The starting design is a nanobody modelled against a bacterial acyl carrier protein. All structures and binding effects described here are computed predictions, not experimental results.

Target: MDRNEIFEKVKKVFVEEFELDGNQIKKESHIFEELGLDSLDSVDLIVALEKEFNFKIDRAKDGPVITQIRTIEDILNYIESKKQSL

Starting nanobody: QVQLQESGGGLVQAGGSLRLSCAASGSSLSNYAAGWYRQAPGKQREFVAISGRHIPLYAGSVKGRFTISRDNAKNTVYLQMNSLEPEDTAVYYCNVYDGRDEYWGQGTQVTVSA

Here is the predicted structure of the unmutated complex.
Amino acid sequence: MDRNEIFEKVKKVFVEEFELDGNQIKKESHIFEELGLDSLDSVDLIVALEKEFNFKIDRAKDGPVITQIRTIEDILNYIESKKQSL
Amino acid sequence: QVQLQESGGGLVQAGGSLRLSCAASGSSLSNYAAGWYRQAPGKQREFVAISGRHIPLYAGSVKGRFTISRDNAKNTVYLQMNSLEPEDTAVYYCNVYDGRDEYWGQGTQVTVSA
Repeated sequence: MDRNEIFEKVKKVFVEEFELDGNQIKKESHIFEELGLDSLDSVDLIVALEKEFNFKIDRAKDGPVITQIRTIEDILNYIESKKQSL
Repeated sequence: QVQLQESGGGLVQAGGSLRLSCAASGSSLSNYAAGWYRQAPGKQREFVAISGRHIPLYAGSVKGRFTISRDNAKNTVYLQMNSLEPEDTAVYYCNVYDGRDEYWGQGTQVTVSA
């Protein structure tokens, strides 16, 4: 799965989970300042990403990931790091 | 600024239950990620649970036994710990992330005896 395919799936999550306009979502978009999410939404986002990408995130190792994600690009980087065998 | 105060820790026999509370002051938790971490002696601090708006996340080792909840009117996050095992013995820390900074409480000791 290449990065553009990951981006389209991530965009789908944001559109469906948070009712955003897909045309407003760019790789450089800030999820809090530009897309209007708060840090509580980040938890729901992680759950939705697990479902979309059909893999289990290692929560013991990745528990603090929420504090590291600020942009769509950060999400893509995180997913790529977890899907290197997919 | 957010100040966090944990309570509810103590000594309990294996198989028992405890409920931890984390009362916040200085800011409302209504839109902030809030959760629990723990640290046993000689080990790294590890993730336990974090509350979402709809669905919480749990560490695999506590899933099904622990339940996180929040009461926004009381500005408080809870961790209900059931079926406790000696391996759950640790200092439990409340954590809040406001989208910019993390805030930590001083911790509450949970000790589970065989």

Residues are numbered sequentially along each chain, not by an antibody scheme. The binder sits on the target's stretch from D38 to V47. In CDR1, N31 and A33 hydrogen-bond to target S39. In CDR2, R53 forms salt bridges with target D38 and D41, while I50, I55 and L57 cover a nonpolar patch around target V43 and V47. CDR3's Y97 lies against target F32, S39, I66 and T67. All mutations are in the binder, and each mutant is built from and compared with the running best.

## Positions 33, 53 and 54

Q: What does A33→Y + R53→Y + H54→E do? A33 touches target S39, R53 pairs with target D38 and D41, and H54 hydrogen-bonds to target D44.

A: Predicted binding is sharply reduced, and no reliable complex emerges. Added bulk, lost salt bridges and an acid facing target D44 could each contribute.

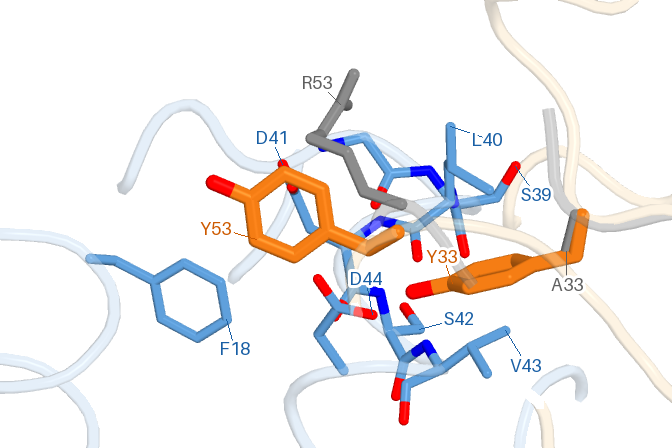
A33→Y and R53→Y overlaid on the earlier pose near target D38, S39 and D41, with old side chains gray, new ones orange and target residues blue. These views use one predicted model apiece and draw its polar contacts as dashes; only those that persist from model to model count as bonds in the text.

## Position 33

Q: What about A33→Y alone, where alanine rests against target S39?

A: It is predicted to be very harmful, again leaving the pose uncertain. There is probably no room for a ring this close to the target.

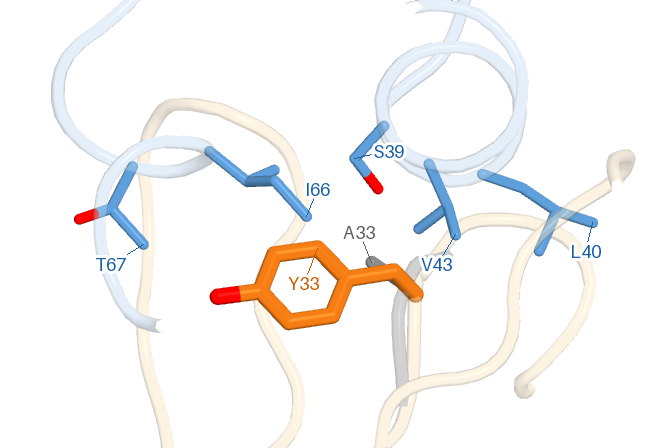
A33→Y overlaid on the earlier pose near target S39, L40 and V43.

## Positions 32, 33 and 99

Q: How does Y32→F + A33→S + G99→L fare? Y32 grazes target S39 and L40, A33 contacts target S39, and G99 brushes target F32, S39 and R70.

A: The calculation strongly disfavors it and finds no dependable pose. Larger side chains at 33 and 99 may crowd target S39, but no single mutation can be blamed.

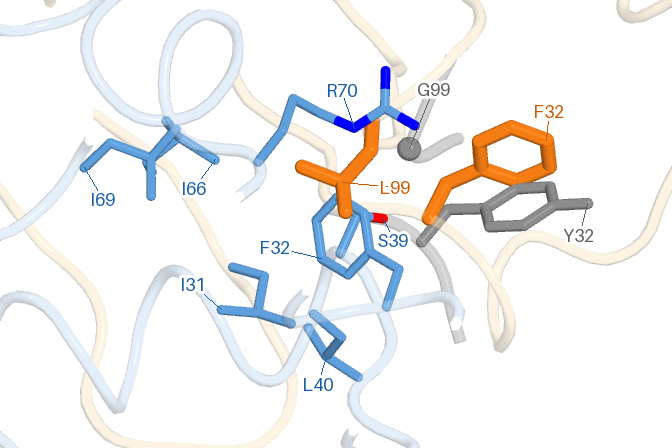
G99→L and Y32→F overlaid on the earlier pose near target F32, S39 and R70.

## Histidine at 57

Q: L57 nestles against target V43, I46, V47 and R59. What does L57→H do?

A: This mutant is expected to be a much weaker binder, with no trustworthy placement. A rigid, polar ring probably fits poorly where leucine lay.

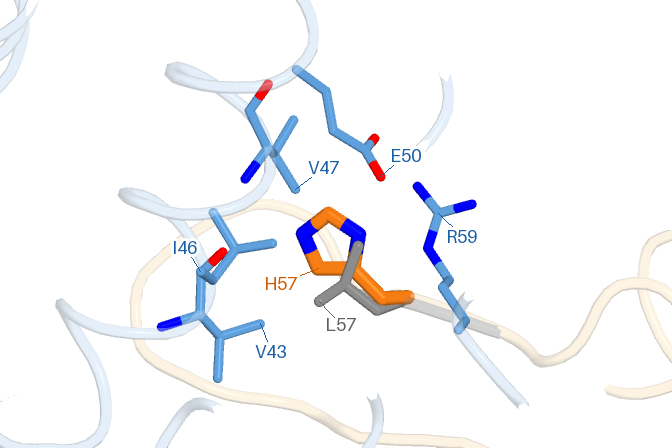
L57→H overlaid on the earlier pose near target V43, I46, V47 and R59.

## Phenylalanine at 57

Q: And L57→F, replacing the same leucine on the patch around target V47?

A: It is computed to be unfavorable. Phenylalanine touches target I57 but loses leucine's contacts, suggesting that even a nonpolar ring is the wrong shape. The starting design remains the running best.

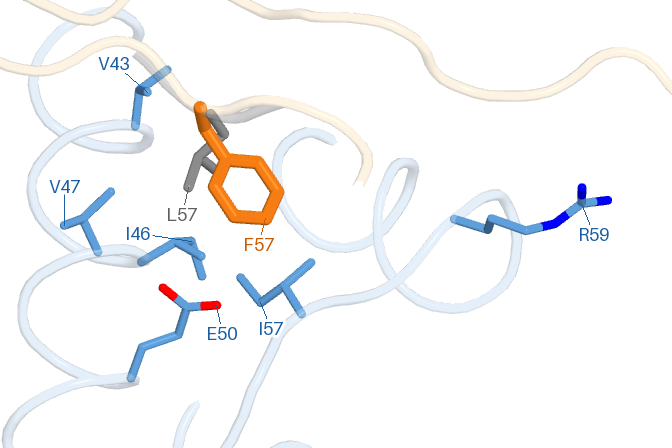
L57→F near target V47, I57 and R59.

## Position 51

Q: S51 only skims target L40 and V43. What follows from S51→A?

A: Predicted binding is greatly reduced, and the pose becomes unreliable. Such faint contacts do not explain this, though the hydroxyl might help shape CDR2.

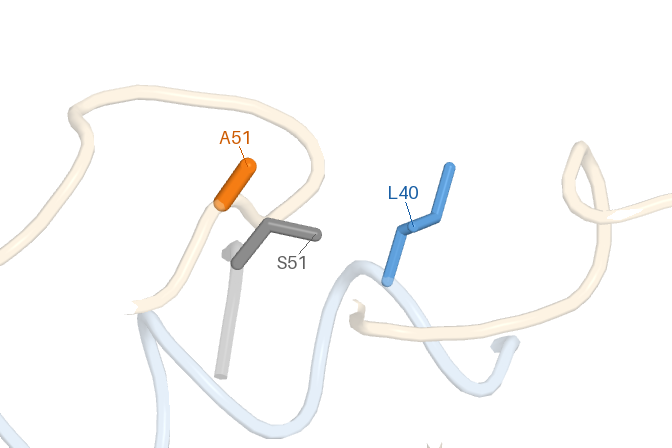
S51→A beside target L40.

## Glutamate at 57

Q: What happens with L57→E, an acid in place of the leucine touching target V43, I46, V47 and R59?

A: The calculation favors it, and it becomes the running best. E57 forms a salt bridge with target R59, which binder I50 now also touches. Flexible where the rings were rigid, glutamate seems to gain enough from this pairing to offset lost packing and the like charge of nearby target E50.

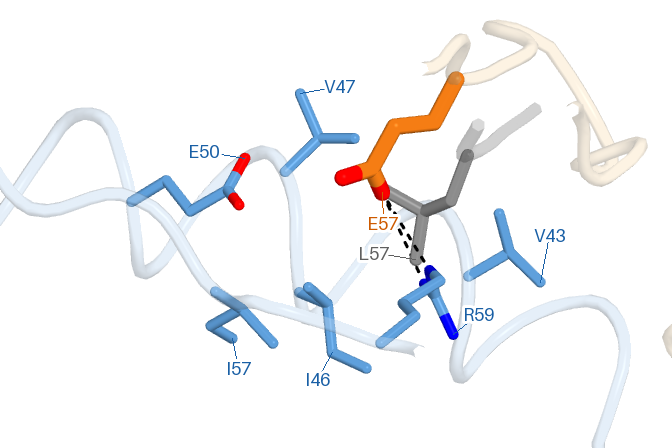
L57→E near target V47, E50 and R59.

## Positions 32 and 54

Q: What does Y32→R + H54→R bring? Y32 lightly touches target S39 and L40, and H54 lies against target D44, with a backbone hydrogen bond.

A: Predicted binding is essentially unchanged, so the running best stays. R54 forms a salt bridge with target E17, and E57 adds one with target K56. However, R54 leaves target D44 and binder N31 loses its bond to target S39, so gains and losses may cancel.

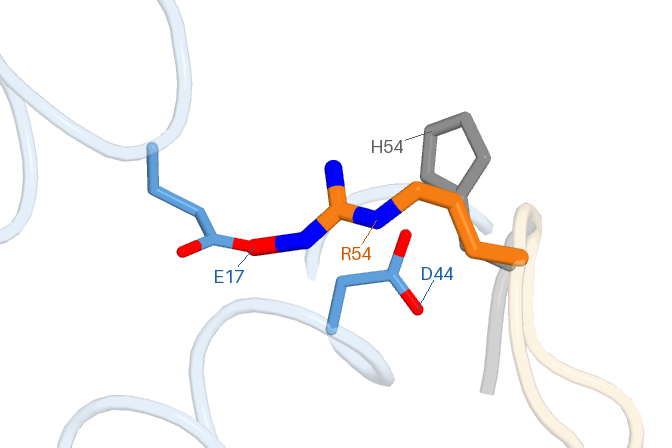
H54→R with target E17 and D44.

## Positions 54, 55 and 97

Q: How about H54→R + I55→V + Y97→W? H54 contacts target D44, I55 now just grazes target V43 and D44, and Y97 hydrogen-bonds to target S39, T67 and R70.

A: The combination is predicted to be helpful, and all three mutations are carried forward. R54 pairs with both target E17 and D44, and V55 gains a backbone hydrogen bond to that D44. W97 gives up the bonds to target T67 and R70 but covers target F32, S39 and T67. Better charge matching and a broader ring are plausible reasons, though their shares cannot be separated.

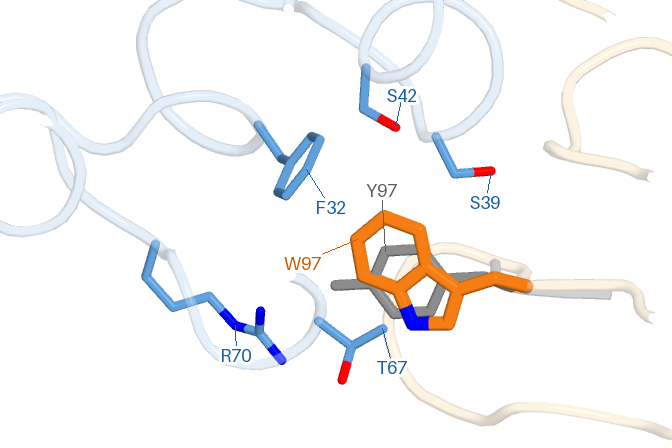
Y97→W among target F32, S39, T67 and R70.

## Positions 56 and 99

Q: What is the effect of P56→A + G99→E? P56 has no lasting target contact, and G99 brushes target S39 and R70.

A: A weaker binder is expected. E99 reaches target F32 and S39 but lies near the acidic target D38. Binder W97 loses target F32, and binder N31 loses its backbone bond to target L40, so the new side chain may be displacing useful contacts.

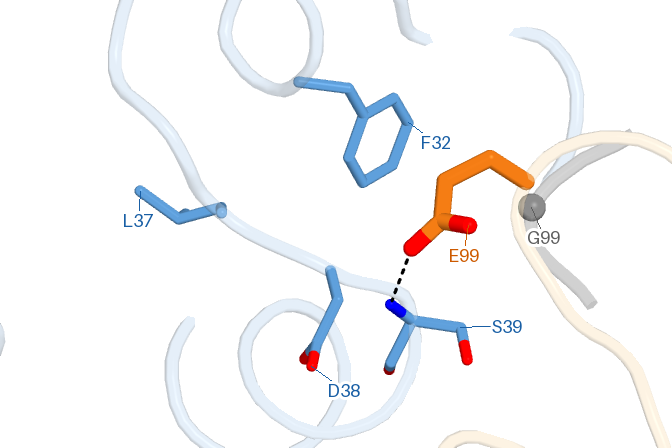
G99→E near target F32, D38 and S39.

## Positions 32 and 99

Q: What about Y32→R + G99→E, where both original residues only graze the surface around target S39?

A: The pair is computed to be unfavorable. R32 adds no firm contact, while E99 touches target F32 and bonds through the backbone to target R70. W97 and N31 suffer the same losses, suggesting crowding rather than repulsion alone.

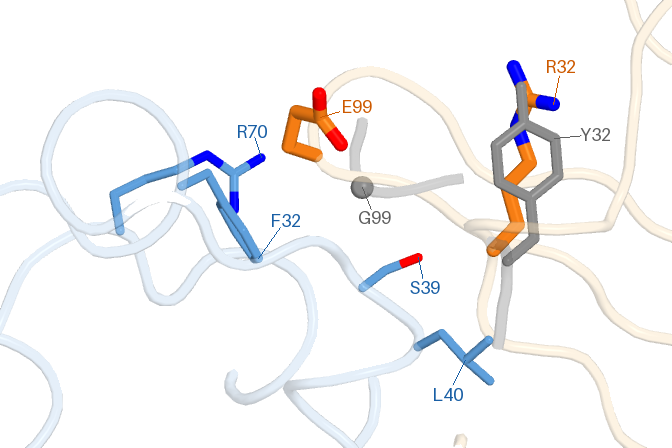
G99→E and Y32→R near target F32, S39, L40 and R70.

## Positions 56 and 102

Q: How does P56→A + E102→Q turn out? P56 stays clear of the target, and E102 skims target T67.

A: Predicted binding is improved, making this the running best. Neither new side chain gains a contact, but V55 trades its hydrogen bond for packing on target D44 and V47, and G99 gains a backbone bond to target R70. The benefit may be indirect, from a freer CDR2 or less negative charge facing an acidic target.

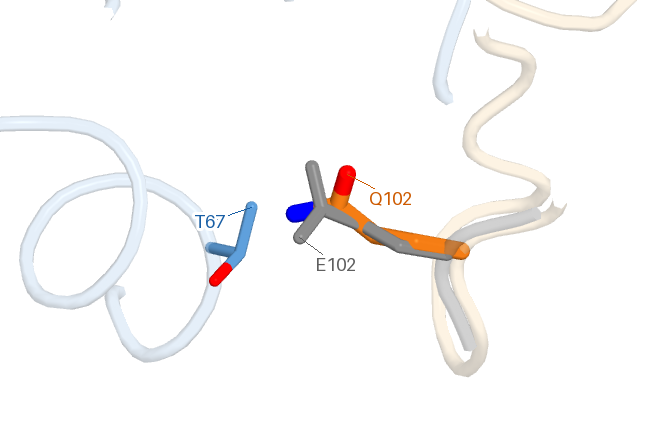
E102→Q beside target T67.

## Positions 32 and 99 in the new background

Q: G99 now hydrogen-bonds to target R70, while Y32 still grazes target S39 and L40. What does Y32→R + G99→E do here?

A: It is again disfavored by the calculation. E99 keeps the bond and touches target F32, but W97 loses that ring and N31 its bond to target L40, apparently the same poor exchange.

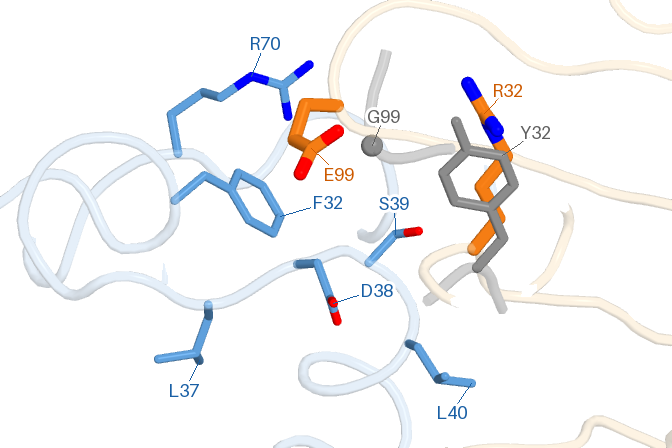
G99→E and Y32→R near target F32, D38, L40 and R70.

## Position 99

Q: What does G99→E do alone, replacing the glycine bonded to target R70?

A: It is predicted to be strongly harmful. E99 presses against target F32 and the like-charged D38. N31 loses its contacts with target D38 and L40, and W97 loses target F32. Despite new hydrogen bonds, glutamate itself seems to disrupt this corner.

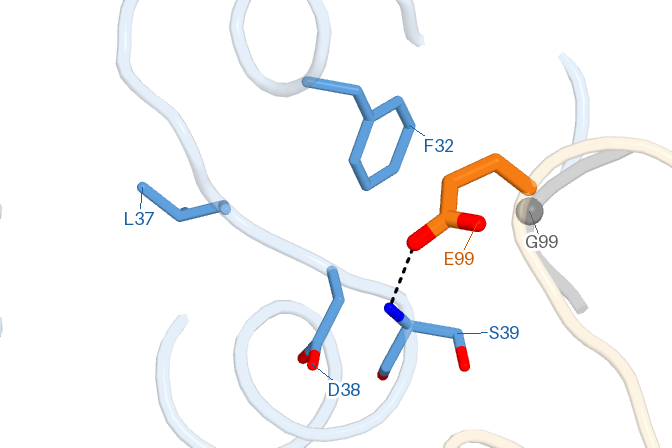
G99→E beside target F32, L37, D38 and S39.

## Positions 34 and 99

Q: What comes of A34→V + G99→E? A34 makes no steady target contact, and G99 bonds to target R70.

A: Predicted binding is reduced. V34 stays off the target, while E99 lies against target F32, D38 and S39. W97 keeps its contacts this time, but N31 loses target D38. Disturbance of N31 accompanies every E99 mutant and may be the shared cost.

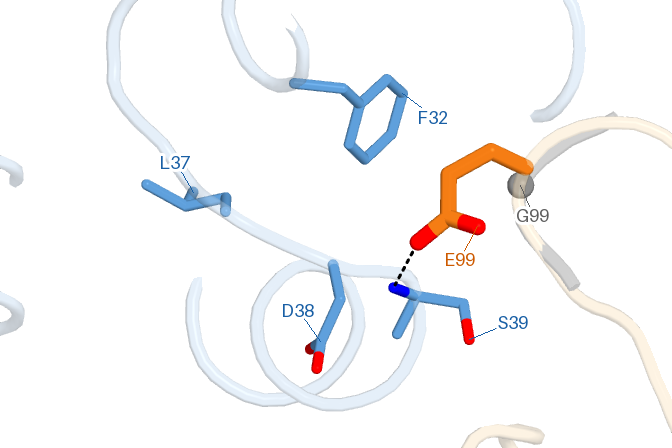
G99→E against target F32, D38 and S39.

## Positions 57, 101 and 102

Q: How does E57→L + D101→E + Q102→E compare? E57 now pairs with target K56 and R59, D101 is away from the target, and Q102 grazes target T67.

A: This is expected to be a far weaker binder. L57 packs against target V43, I46 and V47, but the salt bridges vanish and neither new glutamate holds a contact. The lost charge pairs are the likeliest cause, consistent with the earlier L57→E result, though the other mutations may contribute.

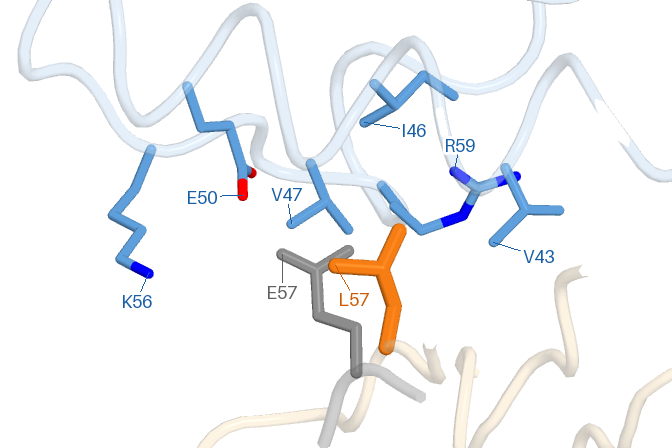
E57→L near target V43, V47, K56 and R59.

## Positions 56, 98 and 102

Q: What does A56→M + D98→E + Q102→E do? A56 has no steady contact, D98 brushes target S39, and Q102 brushes target T67.

A: The set is computed to be unfavorable. None of the new side chains engages firmly. Backbone bonds appear elsewhere, but N31 lets go of target D38, S39 and L40, which may explain the decline. The mutation responsible is unclear.

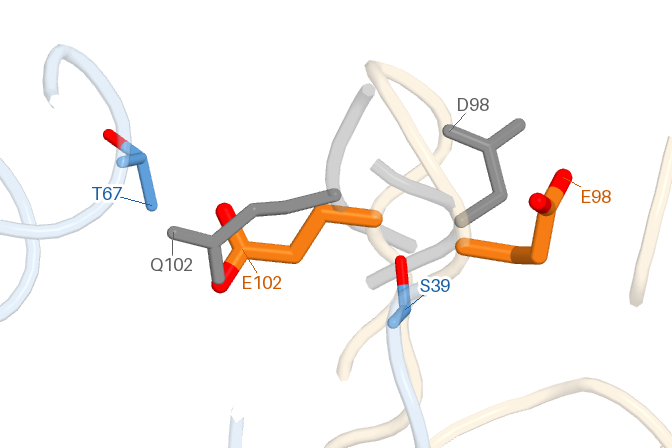
D98→E and Q102→E near target S39 and T67.

## The overall best

The best design carries H54→R + I55→V + P56→A + L57→E + Y97→W + E102→Q. It is expected to be a much stronger binder than the start, and its interface is modelled with confidence.

Final nanobody: QVQLQESGGGLVQAGGSLRLSCAASGSSLSNYAAGWYRQAPGKQREFVAISGRRVAEYAGSVKGRFTISRDNAKNTVYLQMNSLEPEDTAVYYCNVWDGRDQYWGQGTQVTVSA

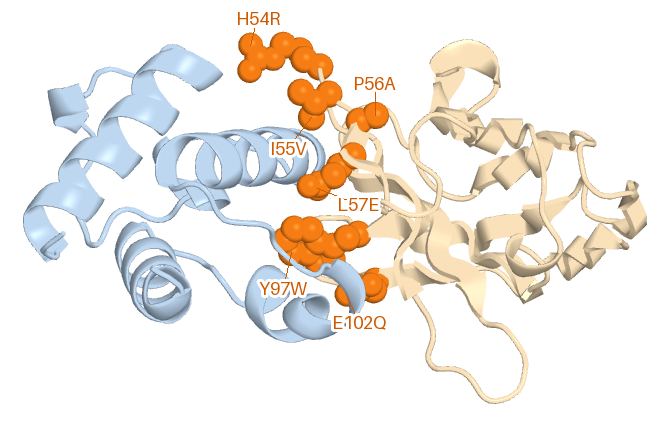
The final complex, with the target pale blue, the binder pale orange and side chains that differ from the start as orange spheres.

## What the target wants

The predictions favor a binder that matches the target's charges: arginines at 53 and 54 facing target E17, D38, D41 and D44, and glutamate at 57 facing target K56 and R59. Between them, aliphatic I50 and V55 cover target V43 and V47, while a broad aromatic at 97 spans target F32, S39 and T67. N31 holds target D38 through L40, with small A33 and G99 sitting close to target S39 and R70. A56 and Q102 are favored as a pair, without firm contacts of their own.

The calculations argue against bulk at 33, rings at 57, glutamate at 99 and removing the hydroxyl of S51. New contacts tend not to pay when they loosen N31's hold on the target.